# A nanobody against an ACT domain-containing protein

The nanobody covered a patch of strands, loops and helix on its target, an ACT domain-containing protein from Nitrososphaerota. The patch mixed acidic and basic side chains with nonpolar ones.

Target sequence: MARHVFTTLVEDSLEAIIKVLLTTRQAQARLISAEVSDPGIENVKLLTMSVSIKPEKAEWLKRKLSNLPTVLEANYIEVGTGLKERTIM

Starting nanobody: QVKLQQSGGGLVQPGGSLRLSCAASESISNINRAGWYRQAPGNQRELVATILDDGRTFYADSVKGRFTISRDNAKNTVYLQMNNLEPGDTAVYYCNLKVPVDDTDSDNYWGQGTQVTVSS

This is the structural model for those sequences.
């Protein structure tokens, strides 16, 4: 299990956002946080999800989200690949 | 395996119009969606317009009211009509088709890119 951040451009409707969350559950991902924001496209929302997911499932989830009729784009990054650890405590 | 041939584009004065075309080598009647993207030098590629399988369209705020995406399934072609062009529209434009492989998977096909230059 590893932290991933998924970004999804989705139609501005509760039904579309609910479907994204349900699809994320199908990947057996644990939702850590979710944020809905304005991406500069009318009638579209940016859904940003921080999840705990098996790394081999991340690409599967991206493809599933991208295939939803109400989703324009889906991408992800793995957390920590470019983040410096500040363990000097 | 879908091949995309882009045409249109070129040099135009501000306020001018261009129409971009993206012809597919196979039927486009079963696509999930089609889109137009653009990339200016030094910038990230950005979504410009999308048309869904049910005909709904979405546009970036920067082009809304000036650009129109459309498709003609009989000609296997997707279009971007660009009106009232501005220097800020200068970019390489790419078409994209997302085609279902099965219920949960799809292939993305990209055109080769077409330069649009808006210069006074």
């Amino acid at each position: 299990m590893a932290r991933h951040v998924f970004t999804t451009l989705v139609e501005d409707s509760l039904e579309a956002i609910i479907k994204v969350l349900l699809t994320t559950r199908q990947a057996q991902a644990r939702l850590i946080s979710a944020e809905v924001s304005d991406p500069g496209i009318e009638n579209v929302k940016l859904l940003t999800m921080s999840v705990s997911i098996k790394p081999e499932k991340a690409e599967w989830l991206k493809r599933k989200l991208s295939n939803l009729p109400t989703v324009l784009e889906a991408n992800y990054i793995e957390v920590g690949t470019g983040l410096k650890e500040r363990t000097i405590m | 395996q879908v091949k995309l041939q882009q045409s249109g584009g070129g040099l135009v004065q501000p306020g001018g119009s261009l129409r971009l075309s993206c012809a597919a080598s196979e039927s486009i009647s079963n696509i999930n969606r089609a889109g137009w993207y653009r990339q200016a030098p030094g910038n990230q590629r950005e979504l410009v317009a999308t048309i869904l399988d049910d005909g709904r369209t979405f546009y970036a705020d920067s082009v809304k009211g000036r650009f129109t995406i459309s498709r003609d399934n009989a000609k296997n072609t997707v279009y971007l009509q660009m009106n009232n062009l501005e220097p800020g529209d200068t970019a390489v434009y790419y078409c994209n088709l997302k085609v279902p492989v099965d219920d949960t998977d799809s292939d993305n096909y990209w055109g080769q890119g077409t330069q649009v230059t808006v210069s006074s």

Numbering runs sequentially along each chain rather than by an antibody scheme. All structures and effects came from prediction, and real binding may differ. Each mutant was compared with the parent, the best design up to that point.

## The binding loops and the target's helix

The first mutant had histidine in place of Arg33 in CDR1, leucine in place of Phe58 in CDR2 and leucine in place of Asp103 in CDR3. The expected effect was binding neither stronger nor weaker. Residue 33 shifted its backbone hydrogen bond from target Val71 to Pro69, and Leu58 only grazed the surface. A new salt bridge from binder Arg45 to target Glu73 may have compensated.

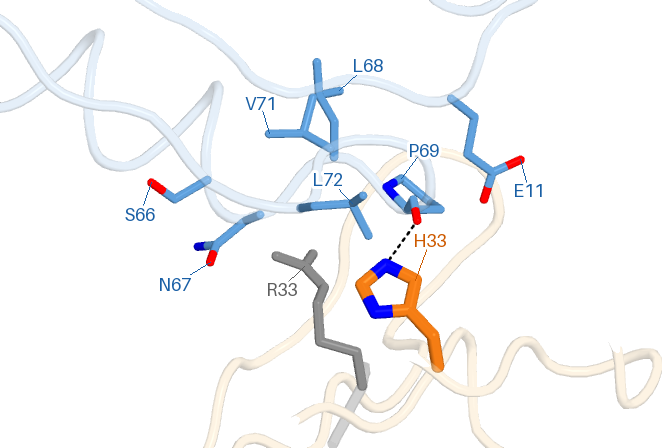
Histidine in place of Arg33 near target Pro69, Val71 and Leu72, with the old side chain gray, the new one orange and target residues blue. The close-ups each come from a single predicted structure, whose polar contacts are dashed; the text counts only contacts that most of the models share.

With asparagine in place of Asp105, the nanobody was predicted to perform on a par with the parent. The amide packed against and hydrogen-bonded to target Arg63, which the aspartate had only brushed, without evident benefit.

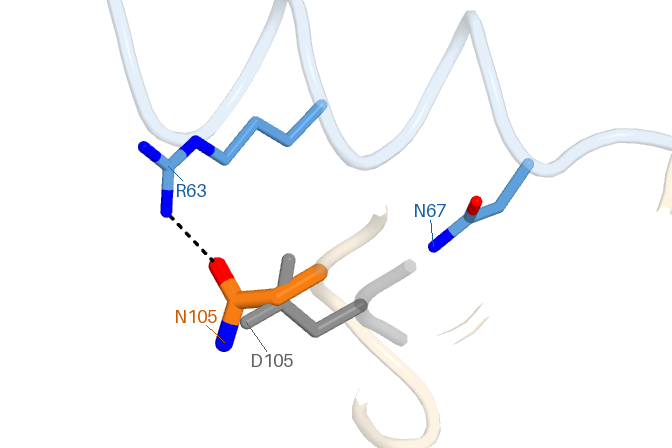
Asparagine in place of Asp105, with target Arg63 and Asn67.

Next came tyrosine in place of Arg33, predicted to reduce binding. Arginine had hydrogen-bonded to the backbone of target Val71. The mutant could not be placed with confidence, so any clash of the bulky ring remained conjecture.

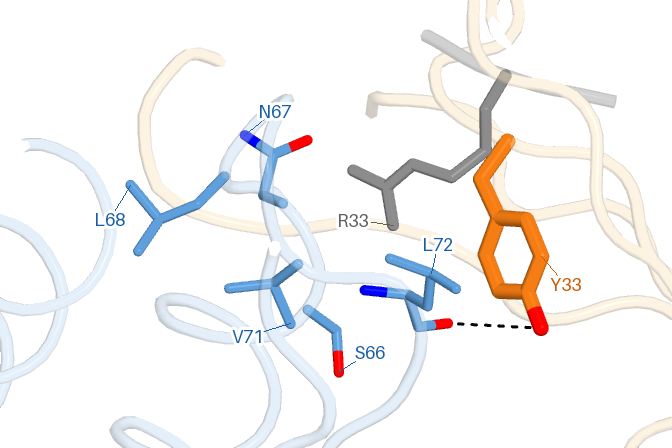
Tyrosine in place of Arg33, with target Ser66, Val71 and Leu72.

Arginine in place of Pro100, threonine in place of Ser106 and glutamate in place of Asp107 were together predicted to give stronger binding. Thr106 packed against target Asn67, which serine had only skimmed. Arg100 lightly touched the same residue, and Glu107 found no steady partner. No single swap could be credited, and all three passed into the new parent.

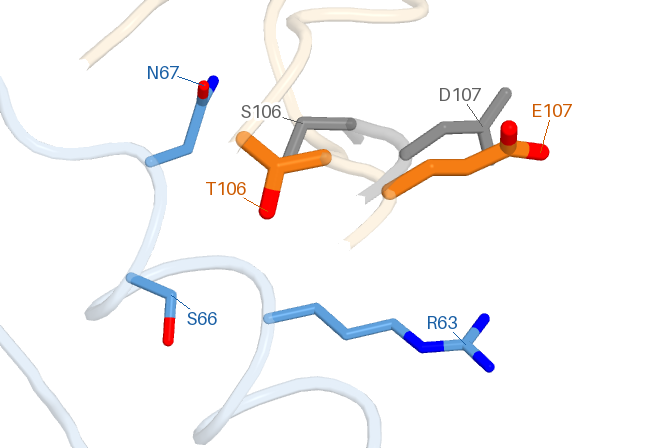
Threonine in place of Ser106 and glutamate in place of Asp107, with target Arg63, Ser66 and Asn67.

The form with serine in place of Arg33 was expected to match this parent. It gave up arginine's hydrogen bonds to the backbone of target Ser66, Leu68 and Val71. Binder Lys98, however, gained one to the backbone of target Leu72, perhaps offsetting the loss.

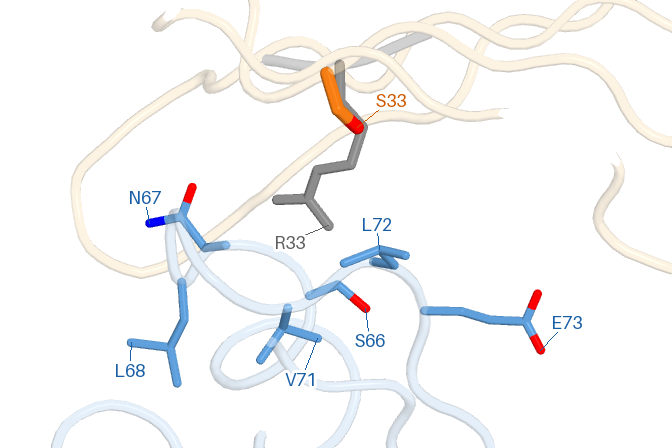
Serine in place of Arg33, with target Ser66, Leu68, Val71 and Leu72.

## CDR3 and the target's residues 63 to 72

Threonine in place of Asn32, leucine in place of Asp103 and glutamine in place of Asp105 together reduced predicted binding. Residue 32 lost its light contact, residue 103 its backbone hydrogen bond to target Asn67, and residue 105 its salt bridge with target Arg63. This mutant alone could not show which loss mattered.

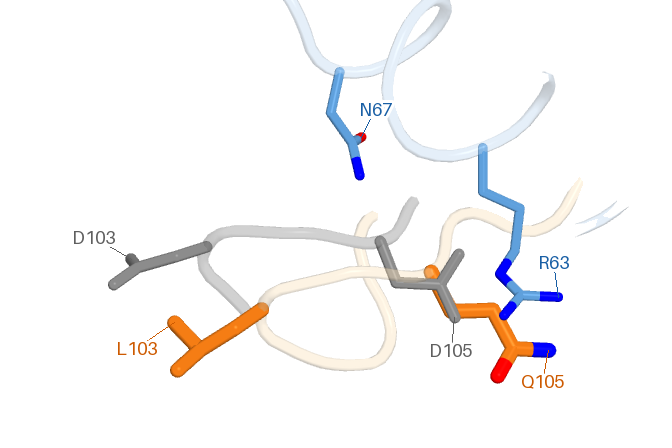
Glutamine in place of Asp105 and leucine in place of Asp103, with target Arg63 and Asn67.

Arginine in place of Lys98 was expected to leave binding neither stronger nor weaker. The longer side chain hydrogen-bonded to the backbone of target Leu72, which lysine had scarcely reached, but the added bond brought no clear return.

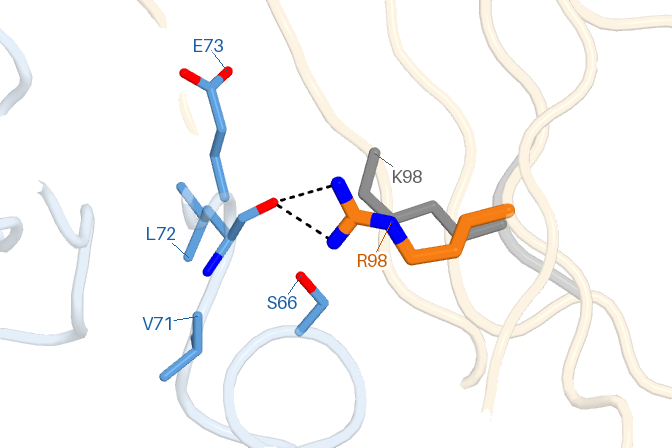
Arginine in place of Lys98, with target Val71, Leu72 and Glu73.

With only glutamine in place of Asp105, the nanobody was modelled as level with the parent. It still packed against target Arg63, and a hydrogen bond replaced the salt bridge. The charge therefore seemed dispensable, pointing to the other swaps, or their combination, in the preceding triple mutant.

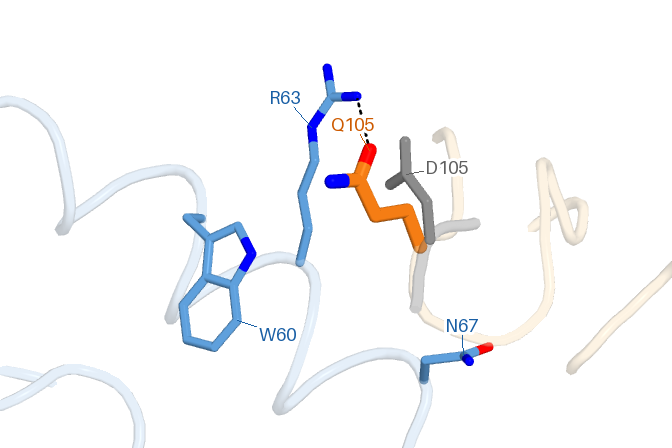
Glutamine in place of Asp105, with target Trp60, Arg63 and Asn67.

For glutamate in place of Asn108, the prediction was enhanced binding, and this mutant became the parent. Neither side chain touched the target steadily, but binder Thr106 gained a hydrogen bond to target Asn67. The benefit may have come indirectly, through loop positioning or attraction to the basic helix.

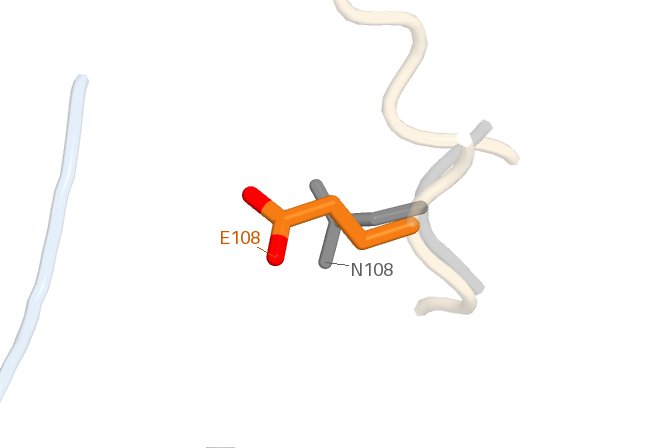
Glutamate in place of Asn108, with no target residue close enough to be drawn.

The computed effect of leucine in place of Arg100 was weaker binding. Arginine's faint contact with target Asn67 disappeared, as did the hydrogen bond from binder Thr106. Arg100 may thus have supported the loop more than it gripped the target.

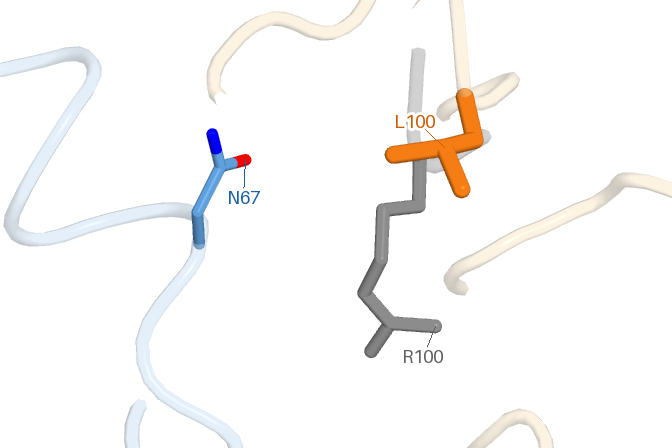
Leucine in place of Arg100, with target Asn67.

The form with valine in place of Thr104 was predicted to perform like the parent. These similarly shaped side chains both packed against the target's Lys64, suggesting that the hydroxyl contributed little.

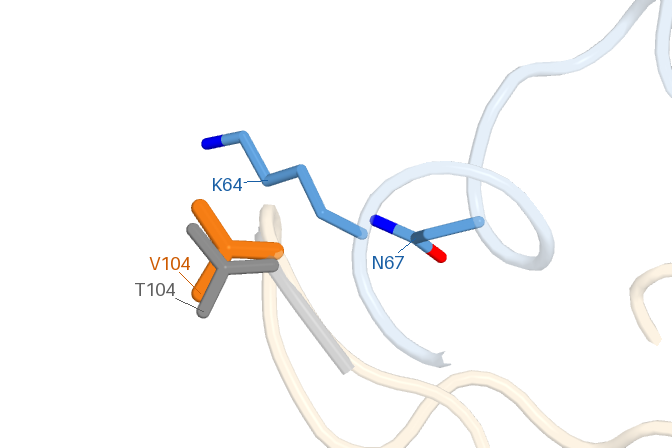
Valine in place of Thr104, with target Lys64 and Asn67.

## CDR2 and the target's strands

Isoleucine in place of Phe58 was expected to reduce binding. The ring had rested against target Glu11, Val44 and Leu72, whereas isoleucine kept only Val44. The nanobody shifted: its Arg33 left the backbone of target Ser66 and Val71 for Glu11 and Pro69, and its Tyr37 lost a hydrogen bond to target Glu73.

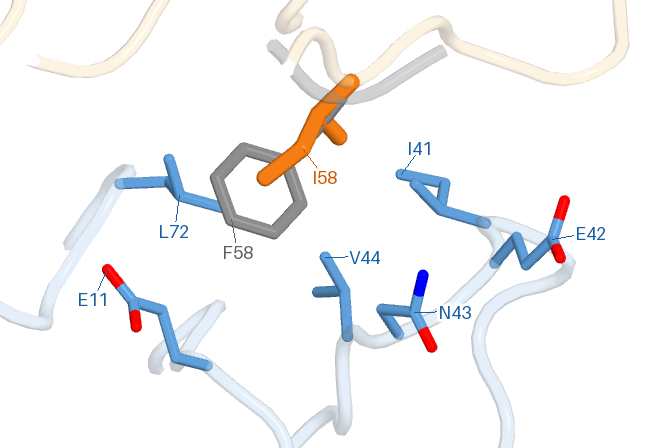
Isoleucine in place of Phe58, with target Glu11, Val44 and Leu72.

Glutamine in place of Arg33, tyrosine in place of Phe58 and serine in place of Thr106 had little predicted effect together. Tyrosine preserved aromatic packing on target Val44 and Leu72, and Gln33 kept a hydrogen bond to the Leu72 backbone. Residue 106 traded its bond to target Asn67 for one from its own backbone to Arg63, which also gained a salt bridge with binder Glu107.

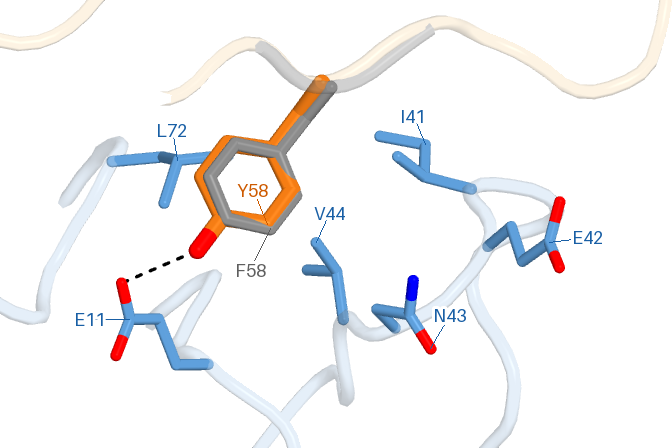
Tyrosine in place of Phe58, with target Asn43, Val44 and Leu72.

With leucine in place of Phe58, the nanobody was predicted to perform far worse than the parent. Leucine merely skimmed target residues 41 to 44, and the hydrogen bonds from binder Tyr37 and Thr106 were lost. A flat ring apparently seated this parent better than a branched chain. The first mutant had tolerated leucine, but in a different background with accompanying swaps.

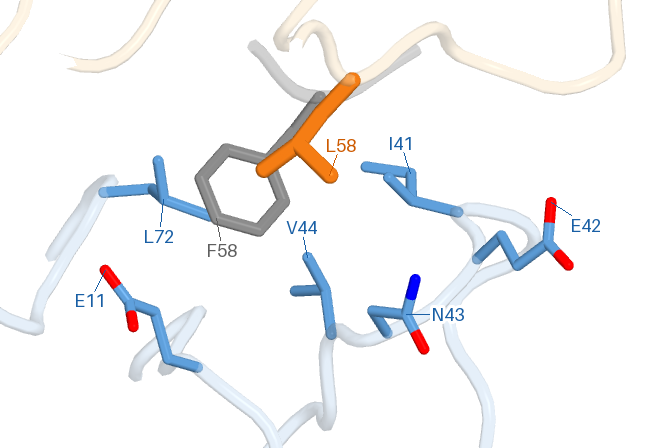
Leucine in place of Phe58, with target Ile41, Val44 and Leu72.

## CDR1 and CDR3 along the target's backbone

Arginine in place of Lys98, examined in the current parent, was predicted to do little to binding. It reached the backbone of target Leu72 and packed against Ser66, while binder Thr106 exchanged its hydrogen bond to target Asn67 for simple packing. Gains and losses plausibly cancelled.

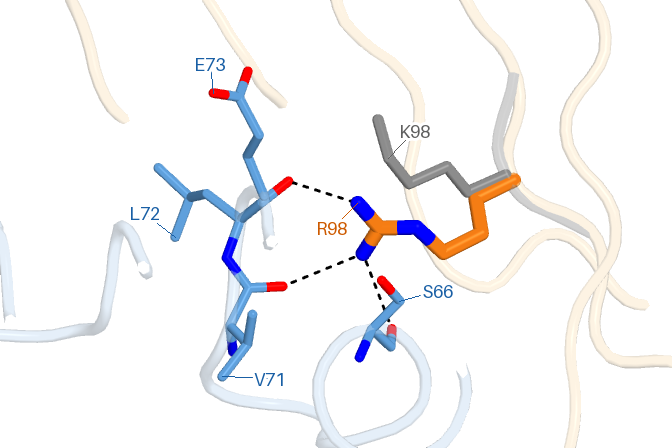
Arginine in place of Lys98, with target Ser66 and Leu72.

The predicted effect of asparagine in place of Arg33 was stronger binding, and the swap was carried forward. The short amide kept hydrogen bonds to the backbone of target Val71 and Leu72. Binder Asn32 now bonded to the backbone of target Ser66 and Leu68, and binder Lys98 to that of Leu72. Asparagine seemed to leave room for its neighbours while, unlike serine, holding on itself.

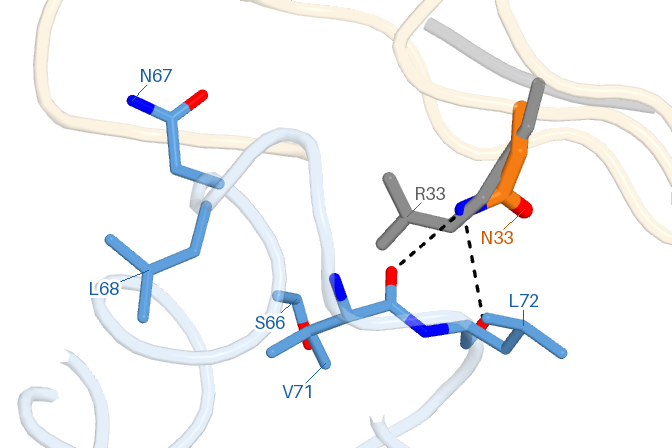
Asparagine in place of Arg33, with target Ser66, Leu68, Val71 and Leu72.

The form with isoleucine in place of Asn33, valine in place of Thr104 and serine in place of Thr106 fell far below the parent in predicted binding. Isoleucine has no side-chain hydrogen-bonding group, and the bonds from both binder residues 32 and 33 vanished. Ser106 barely reached target Asn67. Val104 kept its packing and had been tolerated alone, so the other swaps were likelier causes.

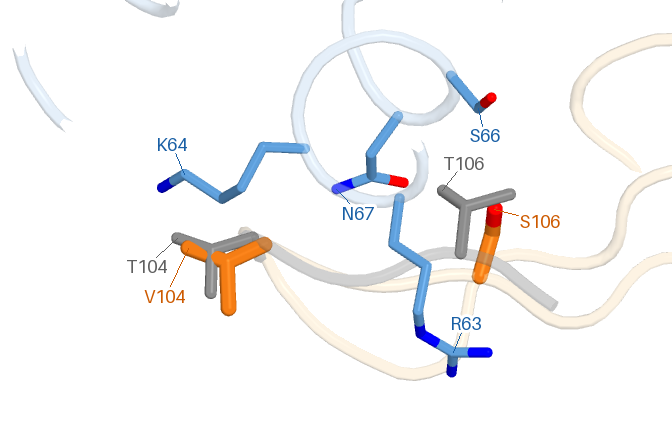
Valine in place of Thr104 and serine in place of Thr106, with target Lys64, Ser66 and Asn67.

For glycine in place of Thr106, the prediction was reduced binding. Packing on target Ser66 and Asn67 and the hydrogen bond to Asn67 gave way to a bond from the glycine backbone to target Arg63. Binder Glu108 lost a salt bridge with target Lys62, and binder Asn32 its bond to target Leu68, perhaps because the loop loosened.

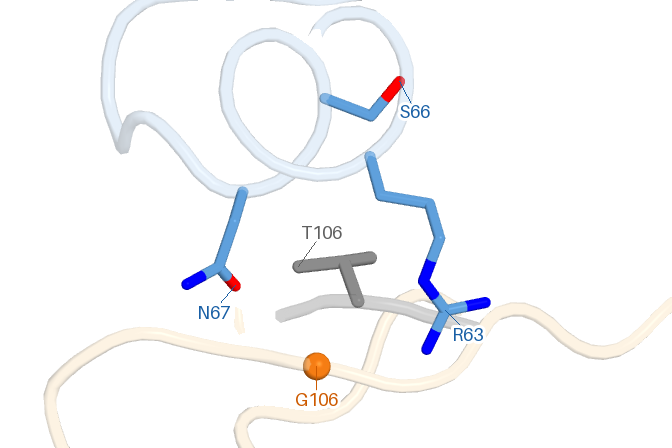
Glycine in place of Thr106, with target Arg63, Ser66 and Asn67.

Valine in place of Ile28, proline in place of Ser29 and lysine in place of Asn32 were expected to leave binding about the same. Residues 28 and 29 stayed clear of the target. Lys32 kept asparagine's backbone partners and added target Val71, but binder Asn33 lost its bond there, and binder Lys98 its bond to target Leu72.

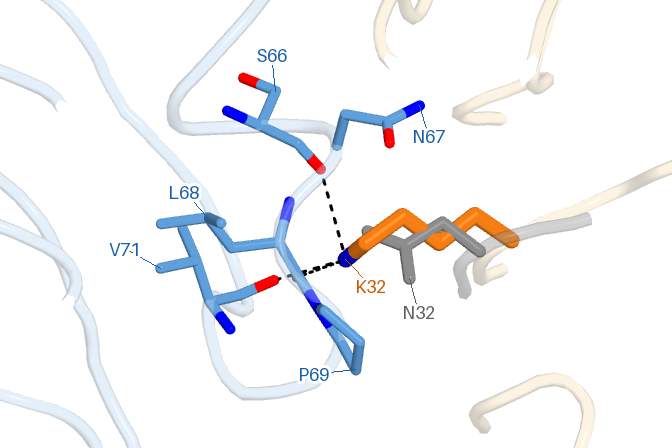
Lysine in place of Asn32, with target Ser66, Leu68 and Val71.

## The interface as a whole

The best design carried Asn33, Arg100, Thr106, Glu107 and Glu108. It was predicted to bind far better than the starting nanobody, with a confidently modelled interface.

Final nanobody: QVKLQQSGGGLVQPGGSLRLSCAASESISNINNAGWYRQAPGNQRELVATILDDGRTFYADSVKGRFTISRDNAKNTVYLQMNNLEPGDTAVYYCNLKVRVDDTDTEEYWGQGTQVTVSS

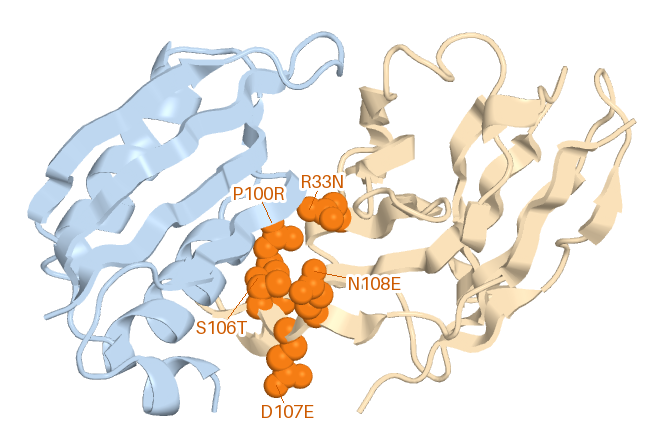
The final complex, with the target pale blue, the binder pale orange and side chains differing from the start as orange spheres.

The predictions favored hydrogen-bond donors facing the target's backbone at Ser66, Leu68, Val71 and Leu72. Asparagine served best at binder position 33, beside asparagine or lysine at 32 and a basic residue at 98. They also favored an aromatic ring at 58, over target Val44 and Leu72. Around it, binder Leu47 and Thr50 packed on target Leu72, binder Tyr37 bonded to target Glu73, binder Asp61 met target Gly40, and binder Arg56 and Lys64 paired with target Glu11 and Glu42.

Along the helix, the favored CDR3 set Thr106 against target Asn67, retained Arg100, and offered glutamates at 107 and 108 to target Arg63 and Lys62. Position 104 accepted valine, and 105 a neutral amide. The predictions disfavored tyrosine and probably isoleucine at 33, branched aliphatic residues at 58, leucine at 100 and glycine at 106.